# Shaping a nanobody against a helix-turn-helix protein

Let's begin with an aspartate. It sits on a helix of our target, a helix-turn-helix protein from Bacillales, and it carries a negative charge right beside a patch of leucine and isoleucine. Our binder is a nanobody that faces this mixed surface.

Here is the target: MELVKRNWLAELRNDIGLTQEAVAKMAKIERSTYTKAENGYPVRVKTAKSIASVLGVNWTLFFDNNCDLKGQRDVVNHN

And here is the starting nanobody: QVQLVESGGGLVQAGGSLRLSCAASGNISSIRLVGWYRQTPGSQRELVATITIISNSNAGNTNYVDSVKGRFTISGDNAKNTVYLQMSSLKPEDTAVYYCNLINYYGGYARYDSYWGQGTQVTVSS

The two are predicted to dock like this:
């Protein structure tokens, strides 16, 4: 059985500055449910919509086998 | 290249109200997530509220942490690229530096970037 982790989800959450627990609480789901979503387990549509609402993304990304959302961590600084 | 400036903080009595503003300037995308966070000394920042903004839509999804639900309202003014946090029924426990975060989404969610403001102090006296 091969799971493909949703690395895009974990990276986005970290770049926003949220813990797994914070996202889960905001989405009204168990932390373990959220952790499984990051680890590539199947998610219910209701769960995908709840998480997507917190993160401001389209919930269909959870079902896109080719999702490649990438963060640009080097924001321009005015040093 | 986005700059965020928080304002509206200050000293207020318990039970009072404040409205925080997060004004964004620079390269603002049509799809973005704006969040308010707060932090006390010695603690990690905690999420307070989020709003998802799509420039060609009047509807934005909002989310709140349970401790502020019913007391705080997050909203946006797309014409001003500004997001507000209306805080009512304030408690001493709400005392913190409040920060806004903006995530720009590009290319149908292919890419994003993240920006933070410098924060505004909210102090609620008993």
């Amino acid at each position: 059985m091969e799971l493909v982790k949703r690395n895009w989800l974990a990276e986005l959450r970290n770049d926003i500055g949220l813990t797994q627990e914070a996202v889960a609480k905001m989405a009204k789901i168990e932390r373990s449910t959220y952790t499984k979503a990051e680890n590539g387990y199947p998610v219910r549509v209701k769960t995908a919509k709840s998480i997507a609402s917190v993160l401001g993304v389209n919930w269909t990304l959870f079902f896109d086998n080719n999702c490649d959302l990438k963060g640009q961590r080097d924001v321009v600084n005015h040093n | 290249q986005v700059q965020l400036v928080e304002s509206g903080g200050g000293l207020v009595q318990a039970g009072g109200s404040l409205r925080l503003s997060c004004a964004a300037s620079g390269n603002i995308s049509s799809i973005r997530l704006v969040g308010w966070y707060r932090q006390t000394p010695g603690s990690q920042r905690e999420l307070v509220a989020t709003i998802t903004i799509i420039s060609n839509s009047n509807a934005g999804n909002t989310n709140y942490v349970d401790s502020v639900k019913g007391r705080f309202t997050i909203s946006g003014d797309n014409a001003k690229n500004t997001v507000y946090l209306q805080m009512s029924s304030l408690k001493p426990e709400d005392t913190a530096v409040y920060y806004c975060n903006l995530i720009n989404y590009y290319g149908g969610y292919a890419r994003y970037d993240s920006y933070w403001g410098q924060g505004t102090q909210v102090t609620v006296s008993s």

Numbering runs sequentially along each chain, with no antibody scheme, and our aspartate is the target's Asp15. Every structure and outcome you will see is computed, with nothing measured in a lab. A script picks the swaps, always in the nanobody, and each candidate is built from the best design so far and compared with it.

## Tyr112Asp and Asp113Glu

We start in CDR3. Tyr112 lies against the target's Leu12 and Asp15, with hydrogen bonds to Asp15 and the backbone of Glu11 and Leu12. Asp113 has no steady partner.

Predicted binding is greatly reduced, and no reliable arrangement of the two proteins emerges. Losing the ring and placing a negative charge near Asp15 could both hurt.

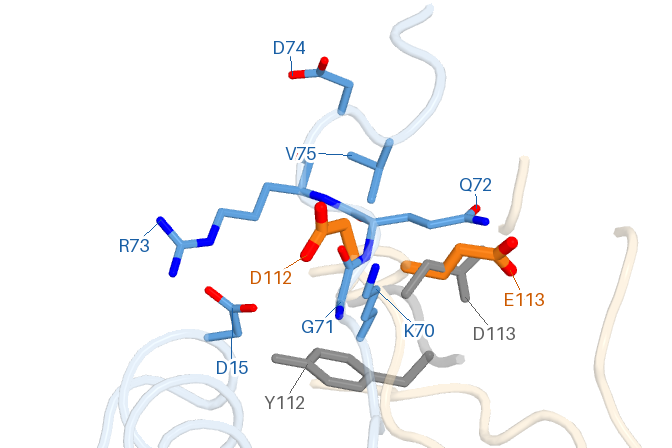
Tyr112Asp and Asp113Glu laid onto the earlier pose near Asp15 and Lys70, with old side chains gray, new ones orange and target residues blue. Here and below, any dashes link polar atoms that lie close in one sampled model; the text follows the consensus of the predictions, so the two can differ.

## Tyr112Gln

Now Tyr112 changes alone, giving up its hold on the target's Leu12 and Asp15 for a neutral amide.

Again predicted binding is sharply reduced, and the placement is uncertain. Glutamine can form hydrogen bonds, so polarity alone seems insufficient here.

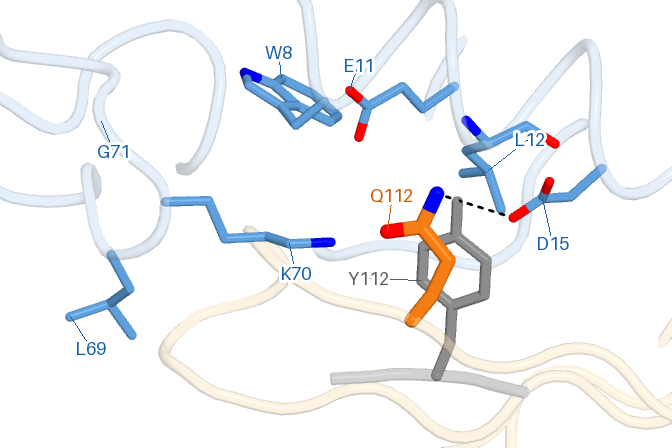
Tyr112Gln beside the target's Glu11, Leu12 and Asp15.

## Tyr112Gln and Ser114Arg

Take that same swap and also replace Ser114, which hydrogen-bonds to the backbone of the target's Asp15.

The result is a large reduction in predicted binding, with no dependable pose. Arginine might pair with an aspartate, but it offers no apparent rescue for the missing tyrosine.

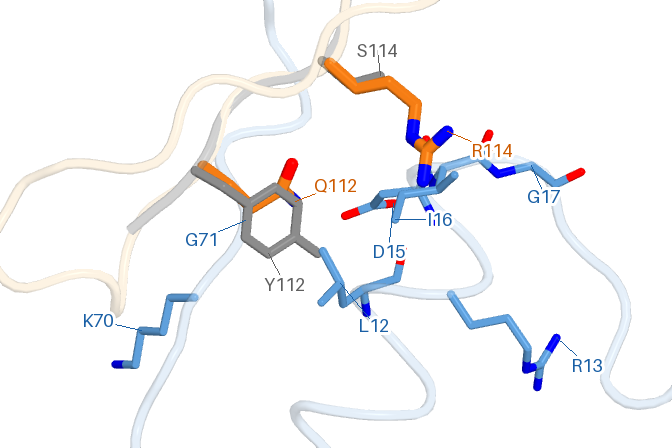
Tyr112Gln and Ser114Arg laid onto the earlier pose near the target's Leu12, Asp15 and Ile16.

## Tyr112Leu

What about a purely greasy side chain where Tyr112 meets the target's Leu12 and Asp15?

Predicted binding is greatly reduced, and the complex is poorly defined. Put this beside glutamine, and we can infer that the position needs tyrosine's combination of a broad ring and a hydrogen-bonding tip.

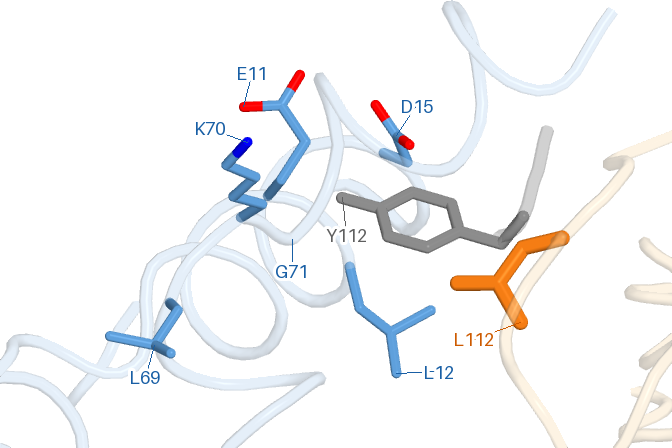
Tyr112Leu beside the target's Glu11, Leu12 and Asp15.

## Ile103Thr and Tyr105Phe

Still in CDR3, Ile103 rests on the target's Ile16. Tyr105 covers the target's Leu12, Gly56 and Val57 and hydrogen-bonds to the backbone of Leu55.

This pair reduces predicted binding and leaves the docking in doubt. Threonine offers less nonpolar surface and phenylalanine lacks the hydroxyl, so either could be responsible.

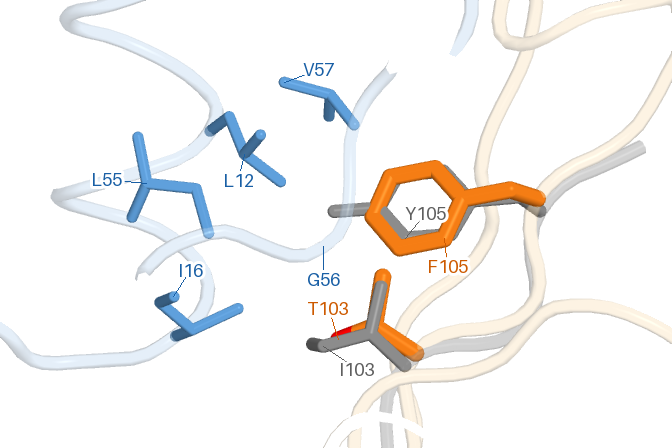
Tyr105Phe and Ile103Thr near the target's Leu12, Ile16 and Leu55.

## Leu33Phe and Tyr112Glu

Leu33, in CDR1, touches the target's Leu55 and Gly56. It grows into a ring, while Tyr112, the partner of the target's Asp15, becomes acidic.

We see predicted binding reduced by a wide margin, without a trustworthy pose. Losing Tyr112 could account for that, so we learn little about position 33.

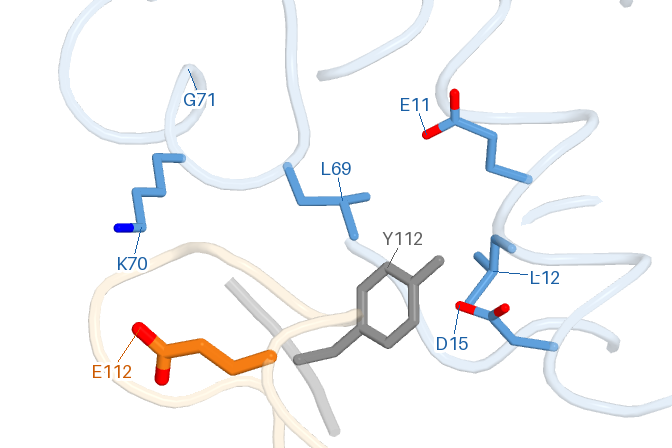
Tyr112Glu near the target's Glu11, Leu12 and Asp15.

## Tyr109Leu and Ser114Phe

In CDR3, Tyr109 leans on the target's Val57, Asn58 and Leu61, and Ser114 bonds to the backbone of Asp15.

Predicted binding is strongly reduced, and the nanobody finds no settled position. Phenylalanine cannot make serine's side-chain hydrogen bond and may crowd the helix, but we cannot separate the two swaps.

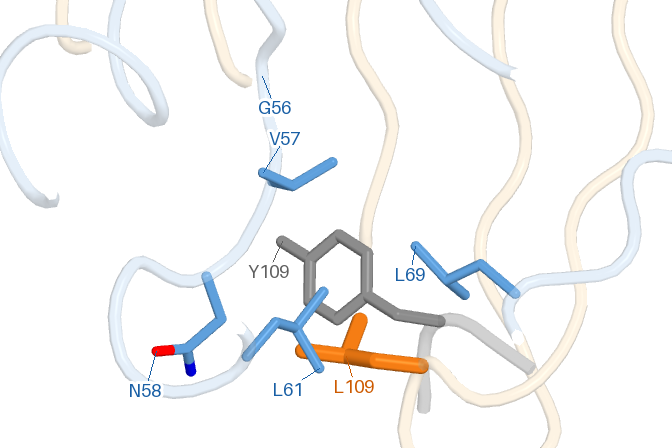
Tyr109Leu near the target's Val57, Asn58 and Leu61.

## Tyr105Asn and Tyr112Phe

Here both tyrosines around the target's Leu12 change. Tyr105 also bonds to the backbone of the target's Leu55, and Tyr112 to Asp15.

The candidate has reduced predicted binding and an unreliable pose. One position loses its ring and the other its hydroxyl, and both losses may matter.

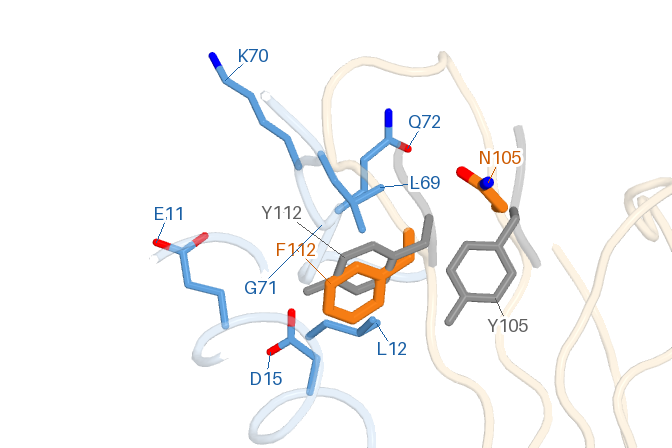
Tyr112Phe and Tyr105Asn laid onto the earlier pose near the target's Glu11, Leu12 and Asp15.

## Leu33Asp and Tyr115Glu

Two acids come in, one for Leu33, against the target's Leu55 and Gly56, and one for CDR3's Tyr115, which has no lasting contact.

Predicted binding is heavily reduced, with no clear docking. Burying a charge at position 33 is a plausible cost, though Tyr115 might also support the loop.

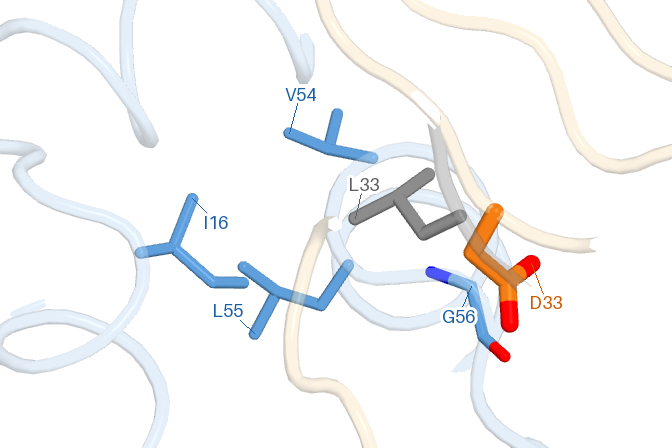
Leu33Asp laid onto the earlier pose near the target's Ile16, Leu55 and Gly56.

## Arg111Ser and Tyr112Arg

CDR3's Arg111 only grazes the target's Gln72. These swaps move its positive charge one place along, to where Tyr112 meets the target's Leu12 and Asp15.

Predicted binding is reduced, and the pose is doubtful. A complementary charge apparently cannot stand in for the tyrosine's fit, at least in this pair.

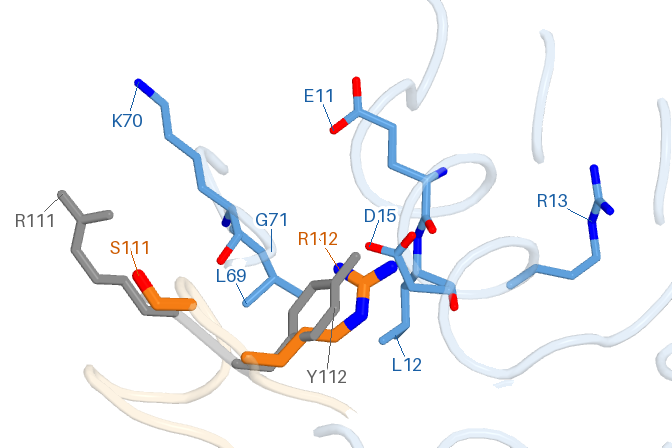
Tyr112Arg and Arg111Ser laid onto the earlier pose near the target's Glu11, Leu12 and Asp15.

## Ile103Trp and Ser114Gln

Both side chains grow here: Ile103, on the target's Ile16, and Ser114, at the backbone of Asp15.

Once more predicted binding is reduced, with no firm placement. Tryptophan may be too bulky, or glutamine too long to reproduce serine's bond.

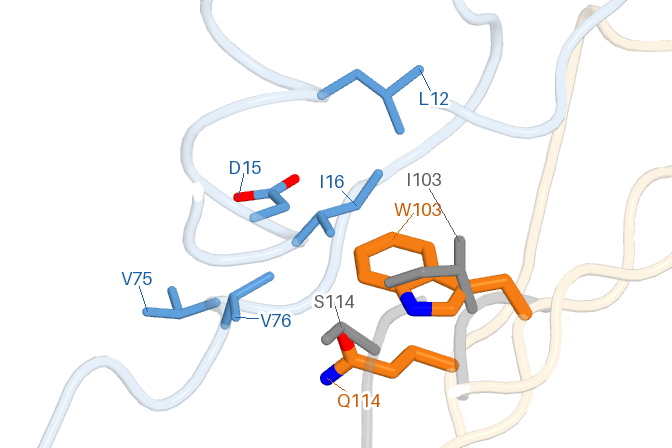
Ile103Trp and Ser114Gln near the target's Leu12, Asp15 and Ile16.

## Thr50Leu

We move to CDR2, where Thr50 just brushes the target's Val54.

Predicted binding is improved, and this replaces the start as the best design so far. Leu50 reaches the target's Ile16, and the pose shifts. The nanobody's Leu33 also meets Ile16, and its framework Asp66 forms a salt bridge with the target's Lys25. In exchange, the nanobody's Leu33, Tyr37 and Leu47 let go of Gly56, Leu18 and Met26, respectively. The likely gain is better burial of Ile16 among nonpolar side chains.

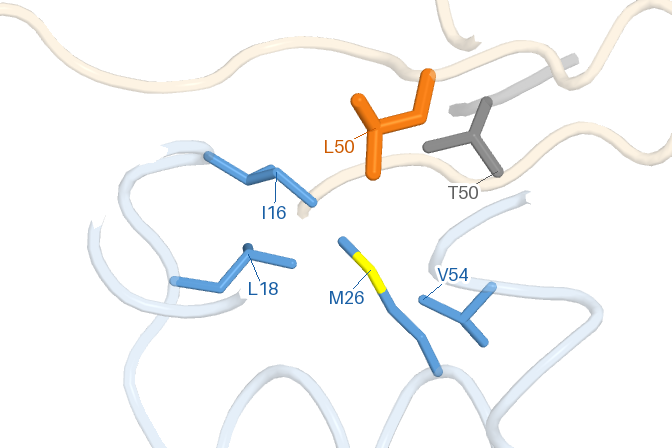
Thr50Leu among the target's Ile16, Leu18, Met26 and Val54.

## Leu33Glu and Asp113Asn

With Leu50 carried forward, Leu33 sits against the target's Ile16 and Leu55, while Asp113 skims Gln72.

This time predicted binding is steeply reduced, and no convincing complex forms. As with aspartate, a charge at position 33 probably suits these greasy neighbours poorly, though neither acid is tested alone.

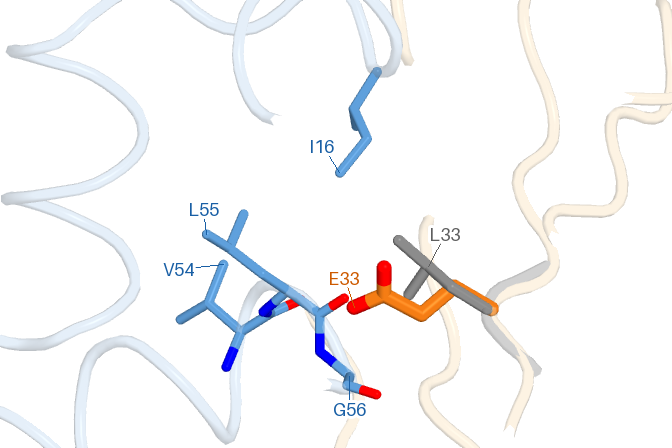
Leu33Glu laid onto the earlier pose near the target's Ile16 and Leu55.

## Tyr109Val and Ser114Asp

Tyr109 still lies along the target's Val57, Asn58 and Leu61, but Ser114 now has no steady contact.

A large reduction in predicted binding follows, and the pose is unresolved. The cause could be lost packing at 109, or a new acid near the target's Asp15.

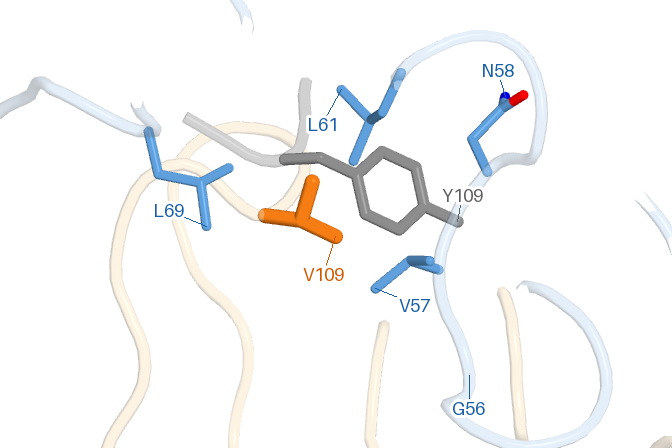
Tyr109Val near the target's Val57, Asn58 and Leu61.

## Leu50Thr and Ala110Gly

Leu50, on the target's Ile16, returns to threonine. CDR3's Ala110, lightly touching the target's Asp68, Leu69 and Lys70, loses its methyl group.

Predicted binding is greatly reduced, with no credible placement. Undoing the leucine presumably costs something, and glycine may also loosen the loop.

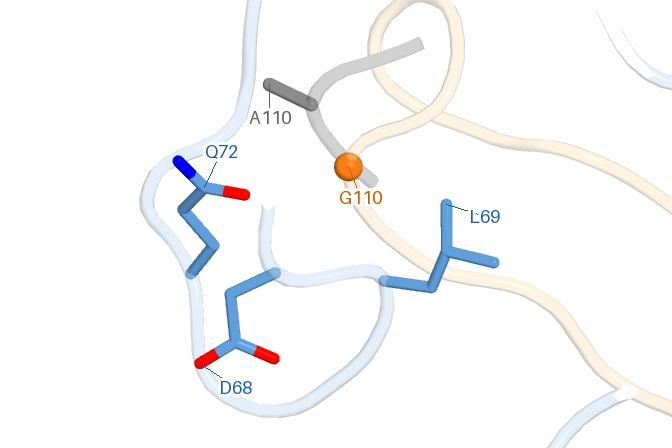
Ala110Gly near the target's Asp68, Leu69 and Gln72.

## Thr52Ser and Arg111Lys

These are two conservative swaps. Thr52, in CDR2, rests on the target's Gly56, and Arg111 grazes Leu69.

Predicted binding is essentially unchanged, so neither is kept. Ser52 hydrogen-bonds to the backbone of the target's Ser53, and Lys111 lies against Arg73. The new contacts may simply balance the old.

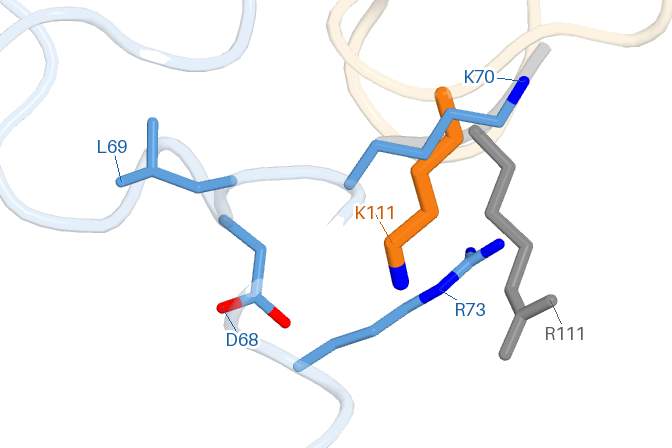
Arg111Lys near the target's Asp68, Leu69, Lys70 and Arg73.

## Thr52Val and Gly108Tyr

Thr52, over the target's Gly56, trades its hydroxyl for a methyl group. CDR3's Gly108, at the edge of the target's Leu61, gains a ring.

The pair improves predicted binding, and both swaps join the best design so far. Val52 stays on Gly56, while Tyr108 only brushes the target's Asn58 and Leu61. The nanobody's Asn61 loses a hydrogen bond to Ser53, and Tyr109 eases off Leu61. Valine may be easier to bury than threonine, but the contacts don't really explain the gain.

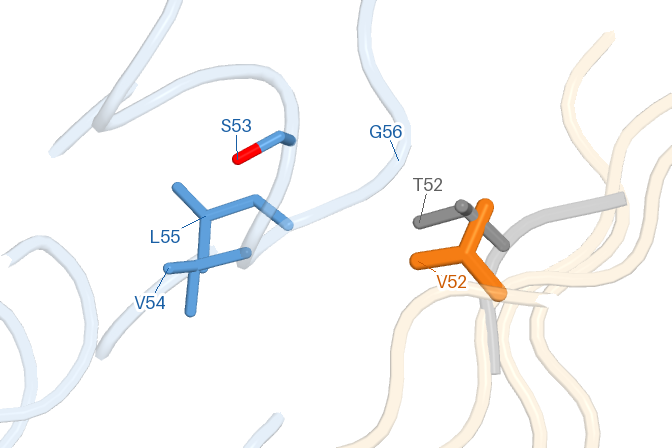
Thr52Val beside the target's Ser53, Val54, Leu55 and Gly56.

## Arg111Ala and Tyr112Asn

Arg111 makes only glancing contact with the target's Leu69. Tyr112 now lies against Leu12, Asp15 and Leu69, and still hydrogen-bonds to Asp15.

Predicted binding is sharply reduced, and the docking becomes uncertain. That fits the glutamine result: an amide probably cannot replace the ring.

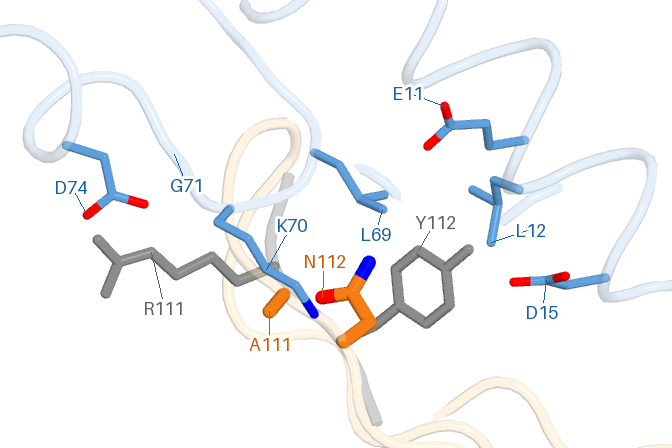
Tyr112Asn and Arg111Ala laid onto the earlier pose near the target's Leu12, Asp15 and Leu69.

## Ile103Phe and Tyr109Gly

Ile103, on the target's Ile16, gains a ring. Tyr109, by now hardly touching the target's Leu61, loses one.

Predicted binding is improved, and we keep both. Phe103 spans the target's Leu12, Asp15 and Ile16, while Gly109 skims Val57 and Leu61. Tyr105 adds contact with the target's Leu55, and Tyr108 makes a backbone-to-backbone hydrogen bond with Asn58.

Phenylalanine may fill the space better than isoleucine without tryptophan's bulk, and glycine may let the loop settle. Neither gets sole credit. The earlier swaps at 109 came with changes at 114, while Tyr109 still made substantial contact.

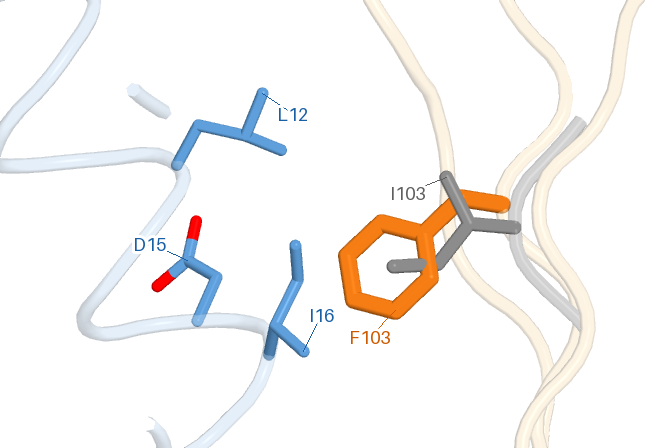
Ile103Phe against the target's Leu12, Asp15 and Ile16.

## What this target wants

That candidate is our overall best, carrying Thr50Leu, Thr52Val, Ile103Phe, Gly108Tyr and Tyr109Gly. Its interface is modelled with confidence, and its predicted binding is greatly improved over the start.

Here is its sequence: QVQLVESGGGLVQAGGSLRLSCAASGNISSIRLVGWYRQTPGSQRELVALIVIISNSNAGNTNYVDSVKGRFTISGDNAKNTVYLQMSSLKPEDTAVYYCNLFNYYGYGARYDSYWGQGTQVTVSS

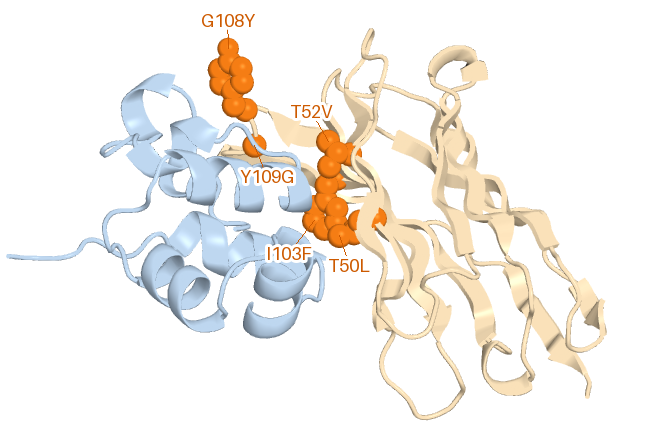
The final complex, with the target pale blue, the nanobody pale orange and side chains that differ from the start as orange spheres.

So let's return to the target's Asp15. The predictions favor a tyrosine at nanobody position 112, lying across Leu12 and hydrogen-bonding to that aspartate. Next door, they favor nonpolar cover for the target's Ile16, supplied by Leu33, Leu50, Phe103 and the framework's Tyr37. Of the gains, only Leu50 is established by a swap on its own.

The favored design also keeps Tyr105, bridging the target's Leu12 and the stretch from Leu55 to Val57. It places a small nonpolar Val52 on the target's Gly56, and the backbone of Tyr108 against Asn58, with glycine following. At the rim, the nanobody's Asp66 pairs with the target's Lys25, though no swap tests that bridge.

Above all, the predictions argue against replacing Tyr112. With less certainty, since these swaps come in pairs, they disfavor acids at 33, threonine or tryptophan at 103, replacing Tyr105, and large or charged residues at 114. What they favor is a snugly covered greasy patch, with tyrosines reaching the polar groups at its edges.